# Reshaping a minibinder for a DUF1330 protein

The target, a DUF1330 domain-containing protein from Alphaproteobacteria: MAKGYMVVHLNVTDPEQFERYREKVPATIAKYGGRYLVRGGAMETMEGDELPPRTVMLEFDSVEQAKAWYTSPEYQEIIGLRLGASTGQAQIVEGID

The starting minibinder, 92 residues long: MSLKEEVLEIGEEIIALIKEILENYPDMSKTDRQQLKQMLRYVKFLYNLVKEGIPIHAPLSILLKDFKFIKNTVKKILKRAKKAKKKKKKKQ

The predicted pose of the binder on its target:
């Protein structure tokens, strides 16, 4: 079964509120079997327009598990902190394996 | 009114309000415009799952609380957008 990936590019607009989100979100990811591949690491733009500067990449056992996390009670309780403290984009992407 | 009906009603209100702001307030800040677009896609996604009866793991009471928070955020953005429109109109 192919892995599921959550790929996020964010511009943090309220750092204090975003930090409250950042403290809570790892436990929700772990509960659903996810792991961080990238968590705000340094980014260099190689081509095209710059993306929002904070990149997060999560790996789950499947797209279905990534969606289960995203719609979970645990994550839904805190997603408002992120949505109110940042702008950006997030996609769930099917892997090759 | 059931929780499902409440979630769907407030979801429809949020979607309509965001679309109205995006259409009628082009002078809003880039940050506010991006935040509205992000919230629009998010609310549409959850609204469609609830409307179609597709099971989600979060109880509807959590979704309702989430949508109320988002509606309040959208209202704050509208207030800023109205001020921006007034300032541009007076400048002319």
């Amino acid at each position: 079964m192919a892995k599921g990936y959550m790929v996020v590019h964010l511009n943090v607009t309220d750092p204090e509120q975003f930090e409250r989100y950042r403290e809570k979100v790892p436990a929700t990811i772990a509960k659903y079997g996810g792991r961080y591949l990238v968590r705000g690491g340094a980014m260099e733009t190689m081509e095209g327009d710059e993306l929002p500067p904070r990149t997060v990449m999560l790996e789950f056992d499947s797209v279905e598990q990534a969606k289960a996390w995203y719609t979970s009670p645990e994550y839904q309780e805190i997603i408002g902190l992120r949505l109110g403290a940042s702008t950006g984009q997030a996609q769930i992407v099917e892997g090759i394996d | 009114m059931s929780l499902k009906e409440e979630v769907l009603e407030i979801g429809e209100e949020i979607i309509a309000l965001i679309k109205e702001i995006l259409e009628n307030y082009p002078d809003m800040s880039k940050t506010d415009r991006q935040q509205l677009k992000q919230m629009l896609r998010y609310v549409k996604f959850l609204y469609n799952l609830v409307k179609e009866g597709i099971p989600i793991h979060a109880p509807l009471s959590i979704l309702l609380k989430d949508f109320k928070f988002i509606k309040n955020t959208v209202k704050k953005i509208l207030k800023r957008a109205k001020k921006a429109k007034k300032k541009k109109k007076k400048k002319q």

The binder's second and third helices, and the loop between them, lay against a mostly helical stretch of the target running from A68 to the strand residue T87. That surface offered greasy side chains such as Y70, I79 and L83, polar ones such as Q76, and exposed backbone. All structures and binding changes here came from computation, not experiment. Each mutant was built on the best design so far, the incumbent, and compared with it.

## Y42K and L63N

Our first mutant, Y42K with L63N, underperformed in silico. On the binder's second helix, Y42 had rested against target Y70, I79 and L83 and hydrogen-bonded to target Q76, which L63 also touched from the third helix. The mutant could not be placed reliably. Plausibly, lysine was a poor substitute for a broad ring on a greasy patch, though asparagine may have contributed.

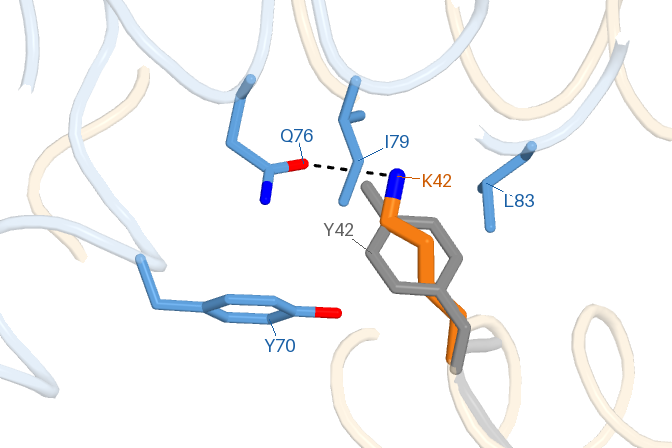
Y42K beside target Y70, Q76, I79 and L83, with the old side chain gray, the new one orange and target residues blue. Only one of the repeated predictions is pictured each time, with dashes for its possible hydrogen bonds; the text goes by what most predictions agree on, which may be fewer bonds.

## A58L, K65R and F69M

Predicted binding was also reduced by A58L, K65R and F69M together. Binder A58, in the loop, had made a backbone-to-backbone hydrogen bond with target T71 while nestling against P73 and Q76. On the third helix, K65 had grazed target E77 and F69 had covered G80. No trustworthy pose emerged. Leucine may have been too bulky where the backbones met, but it was not tested alone.

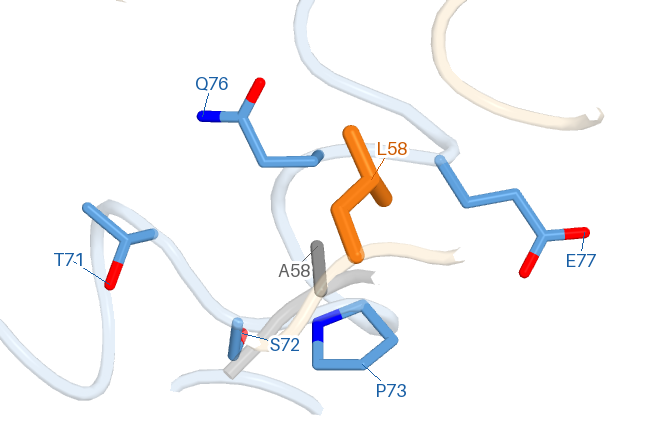
A58L near target T71, P73 and Q76.

## Q34L and Y42K

Pairing Q34L with Y42K was expected to reduce affinity. Binder Q34 had leaned on target T87, and the mutant's position was uncertain. With a different partner mutation, Y42K had again accompanied a loss, strengthening the suspicion that the target's greasy patch wanted the ring.

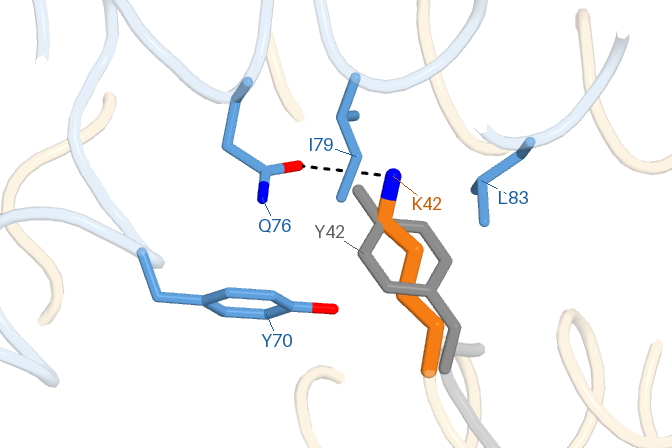
Y42K facing target Y70, Q76, I79 and L83.

## Q35N and L49F

The Q35N and L49F mutant underperformed in silico. Both sat on the binder's second helix, where Q35 had hydrogen-bonded to the backbone of target L83 and L49 had only brushed T71. Asparagine keeps the amide but shortens its reach, while phenylalanine adds bulk. Without a dependable pose, either remained a suspect.

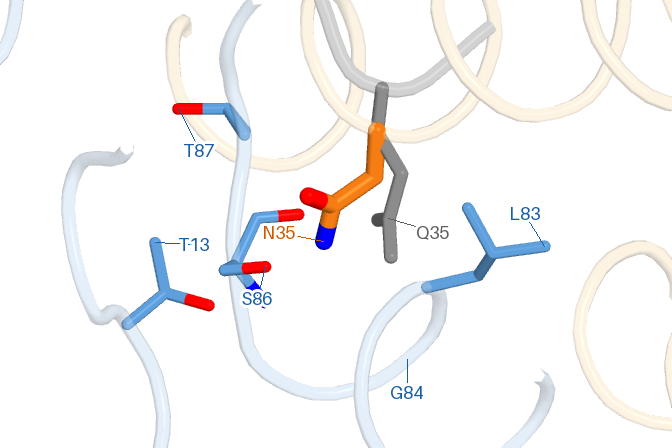
Q35N near target L83, G84 and T87.

## Q38K and I62L

With Q38K and I62L, predicted binding fell. Binder Q38, on the second helix, had lain across target L83 and T87, and I62, on the third, against P73 and Q76. The model settled on no clear arrangement. Burying a lysine charge could have been costly, as could altered branching at 62. The starting design remained the incumbent.

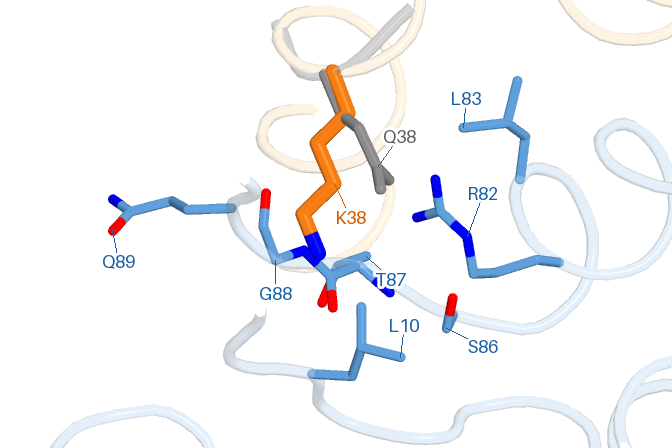
Q38K overlaid on the incumbent's pose, near target L83, S86, T87 and G88.

## Q35T, Y42E and F45D

Combining Q35T, Y42E and F45D was expected to weaken binding. Binder F45 had rested on target Y70 and T71, next to Y42, so this mutant replaced neighboring rings with acids and also removed the amide at 35. Its placement was unreliable. Carboxylates are costly to strip of water and probably suited this nonpolar surface poorly.

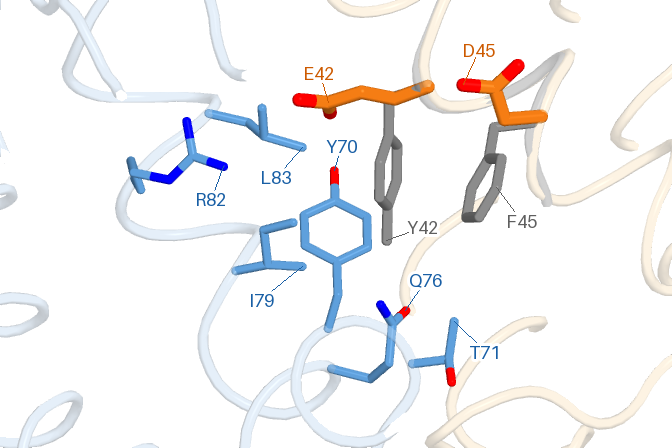
Y42E and F45D overlaid on the incumbent's pose, near target Y70, T71, I79 and L83.

## Q34D and H57E

Q34D with H57E outperformed the incumbent in silico by a wide margin. Binder D34 touched target T87, as glutamine had. In the loop, H57 had lain against target A68, whereas E57 hydrogen-bonded to Y32 and met P73. A carboxylate is a good acceptor for a tyrosine hydroxyl, which offered one explanation, although the mutations were not separated. Both were carried forward.

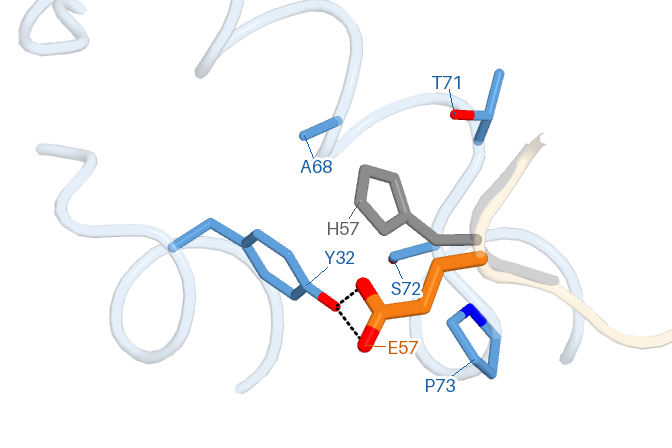
H57E among target Y32, A68 and P73.

## F45I, I62W and K65E

Predicted binding dropped sharply with F45I, I62W and K65E. In the new incumbent, binder K65 formed a salt bridge with target E77, so glutamate would have set like charges together. Isoleucine removed the ring beside target Y70, and tryptophan may have crowded P73 and Q76. No credible pose was available to distinguish these possibilities.

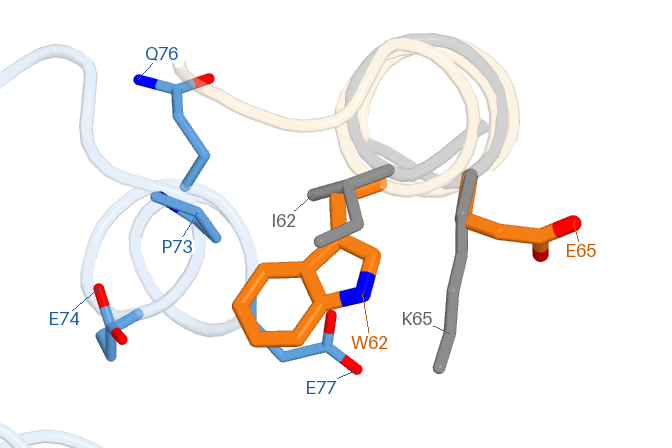
I62W and K65E overlaid on the incumbent's pose, near target P73, Q76 and E77.

## T31S and I70S

The double serine mutant, T31S and I70S, underperformed in silico. On the binder's second helix, T31 had sat against target T13, but serine only skimmed T13 and T87. On the third, I70 lost its light contact with target L83. Binder E57 also left target P73. Q38 gained hydrogen bonds to the backbone of target S86 and G88, which apparently could not offset the thinner packing.

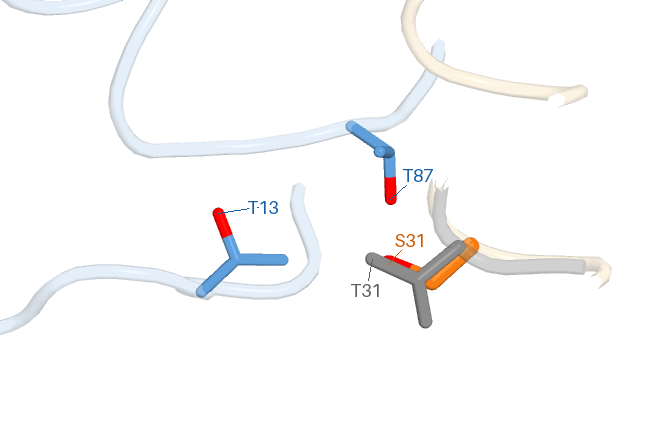
T31S beside target T13 and T87.

## I62T and T73I

Predicted binding improved with I62T and T73I, both on the binder's third helix. T62 kept the contact with target Q76 but gave up P73. I73 just reached target G84, where threonine had made no lasting contact. A smaller, polar residue may have suited the neighborhood of Q76, but these modest shifts did not clearly explain the gain. This mutant became the incumbent.

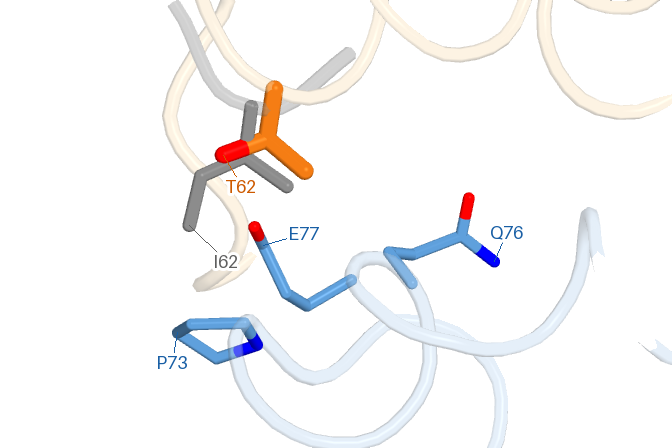
I62T near target P73, Q76 and E77.

## D66L and I73Y

D66L with I73Y was expected to reduce affinity greatly. Binder D66, on the third helix, had grazed target Q76 and I79, and leucine now pressed against I79. Y73 lay on target G84 and hydrogen-bonded to Q17. Binder T31, Q35 and Q38 also gained contacts, while the K65 salt bridge to target E77 disappeared. The added bulk may have shifted the helix, but the contacts hardly explained so large a loss.

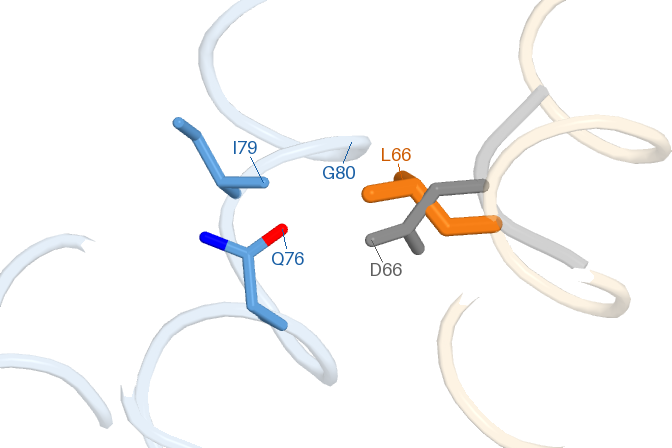
D66L beside target Q76, I79 and G80.

## Q38L, E57D and A58S

The mutant carrying Q38L, E57D and A58S fell far behind in silico and had no well-defined pose. Leucine removed the binder's amide beside target L83 and T87. Aspartate shortened the side chain that had reached target Y32, and serine put a hydroxyl where the loop met the backbone of target T71. Any of these could have mattered.

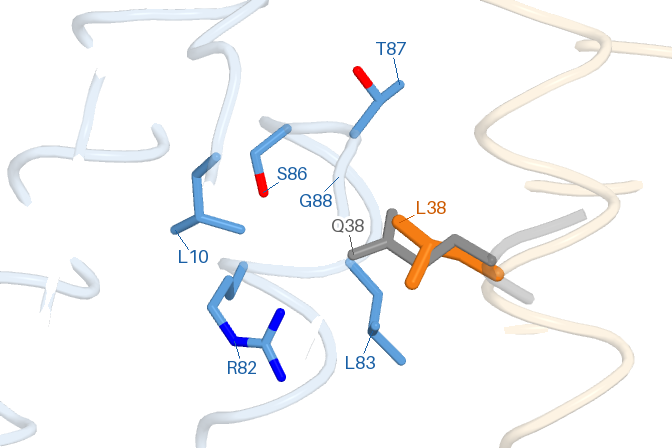
Q38L near target L83, S86, T87 and G88.

## D34H, L63Q and F69L

Predicted binding was much reduced by D34H, L63Q and F69L. Binder H34 touched target G88 as well as T87, and L69 still covered G80, but Q63 no longer held Q76. Elsewhere, binder Q38 traded target L83 for G88, including a backbone hydrogen bond, and P59 left target P73. Lost nonpolar contact along the target's helix seemed to outweigh the gains at its strand.

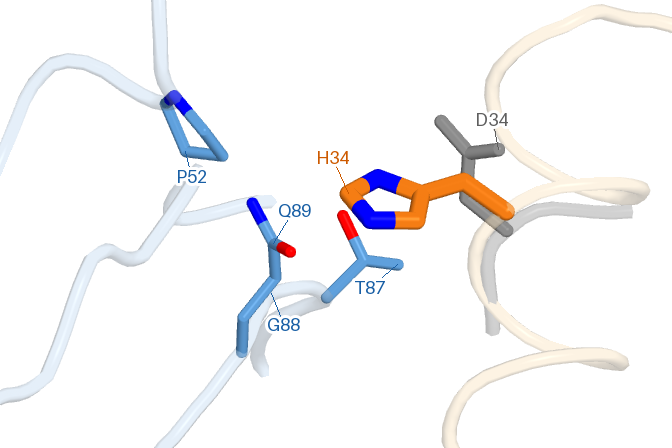
D34H beside target T87 and G88.

## D34Q, E57N and D66S

D34Q, E57N and D66S left predicted binding essentially unchanged. Binder Q34 still met target T87, and S66 still skimmed Q76 and I79. N57 hydrogen-bonded to the backbone of target A68, giving up Y32 and P73. Binder T31, Q35 and F69 gained contacts, while F45 left target T71 and the K65 salt bridge went. Neither acid introduced earlier looked indispensable, though gains may have masked losses. The incumbent stayed.

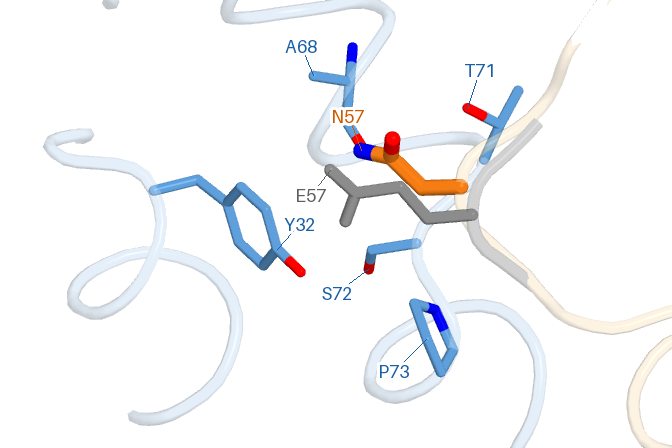
E57N among target Y32, A68 and P73.

## I54L, D66A and F69T

Together, I54L, D66A and F69T were expected to enhance affinity substantially. Binder loop residue 54 had no lasting target contact before or after. A66 only brushed target Q76, and T69 only brushed G80, which phenylalanine had covered.

Meanwhile, binder T31 met target T13, and Q35 and Q38 gained hydrogen bonds to the backbone of target G84 and S86, respectively. Binder F45 and I56 let go of target T71, and E57 lost its bond to Y32. Smaller side chains on the third helix may have let the binder settle differently, though similar new contacts had appeared in mutants that brought no gain. All three mutations entered the incumbent.

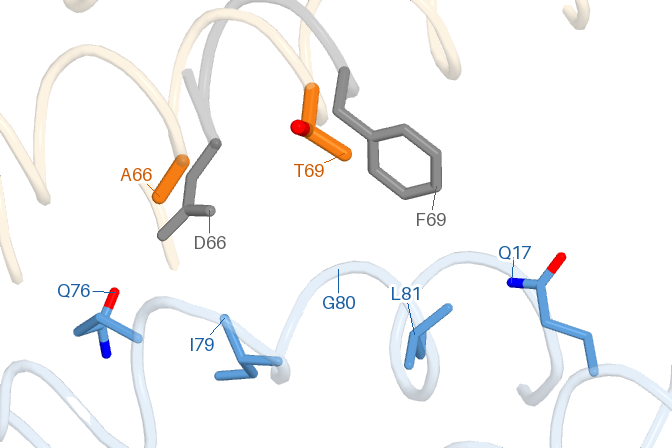
F69T and D66A near target Q76, I79 and G80.

## L22K, D27E and I77L

Predicted binding held about level with L22K, D27E and I77L. These sat in the binder's first helix, the following loop and the third helix, and none engaged the target consistently in either form. They were not kept.

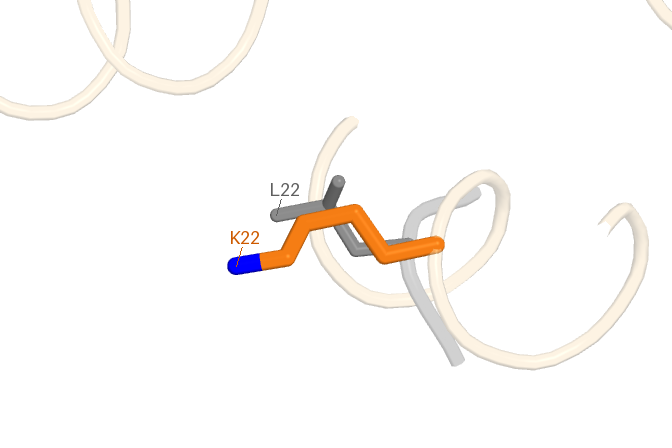
L22K, with no target residue close enough to draw.

## E9A and N72D

E9A with N72D performed much like the incumbent in silico. These positions, on the binder's first and third helices, stayed off the interface. Binder A58 picked up a contact with target Q76 to no evident effect, and the incumbent stood.

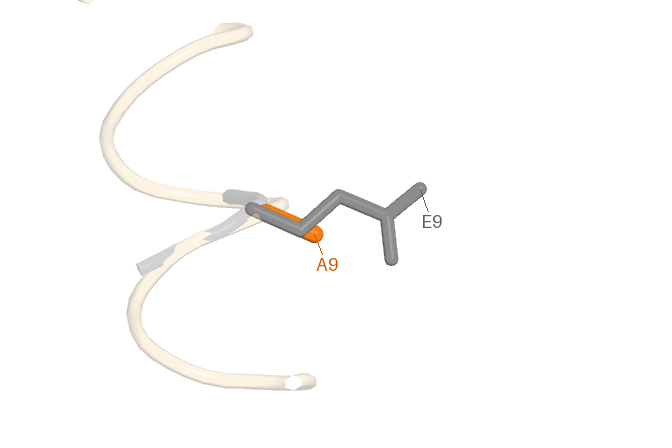
E9A, with no target residue near enough to show.

## What this target wanted

The best design carried Q34D, I54L, H57E, I62T, D66A, F69T and T73I. It far outperformed the start in silico, with a confidently modelled interface.

Its sequence: MSLKEEVLEIGEEIIALIKEILENYPDMSKTDRDQLKQMLRYVKFLYNLVKEGLPIEAPLSTLLKAFKTIKNIVKKILKRAKKAKKKKKKKQ

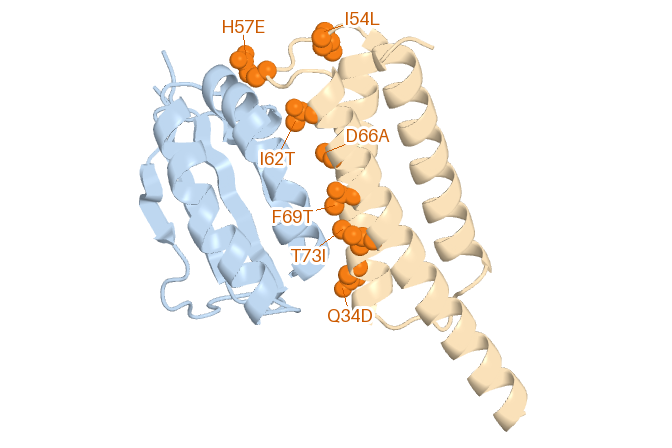
The final complex, with the target pale blue, the binder pale orange and the side chains that differ from the start as orange spheres.

The predictions favored an aromatic center: binder Y42 against target Y70, I79 and L83, with a hydrogen bond to Q76, and F45 beside Y70. Next to it they favored long, neutral amides, with binder Q35 bonding to the backbone of target L83 and G84, and Q38 to that of L83, S86 and G88. Binder T31 and D34 edged this region at target T13 and T87.

In the loop, they favored a small A58 and its neighbor P59 against target P73, with the backbones of binder 57 and 58 bonding to target T71. Glutamate or asparagine served at 57. On the third helix, they favored nonpolar L63 and I70 against target Q76 and L83, and small residues at 62, 66 and 69.

The predictions argued against charges at binder 38, 42 and 45, extra bulk at 58, 62 or 73, and an acid at 65 facing target E77. Because mutations always came in groups, each preference remained an inference, and extra contacts alone were no guarantee of better predicted binding.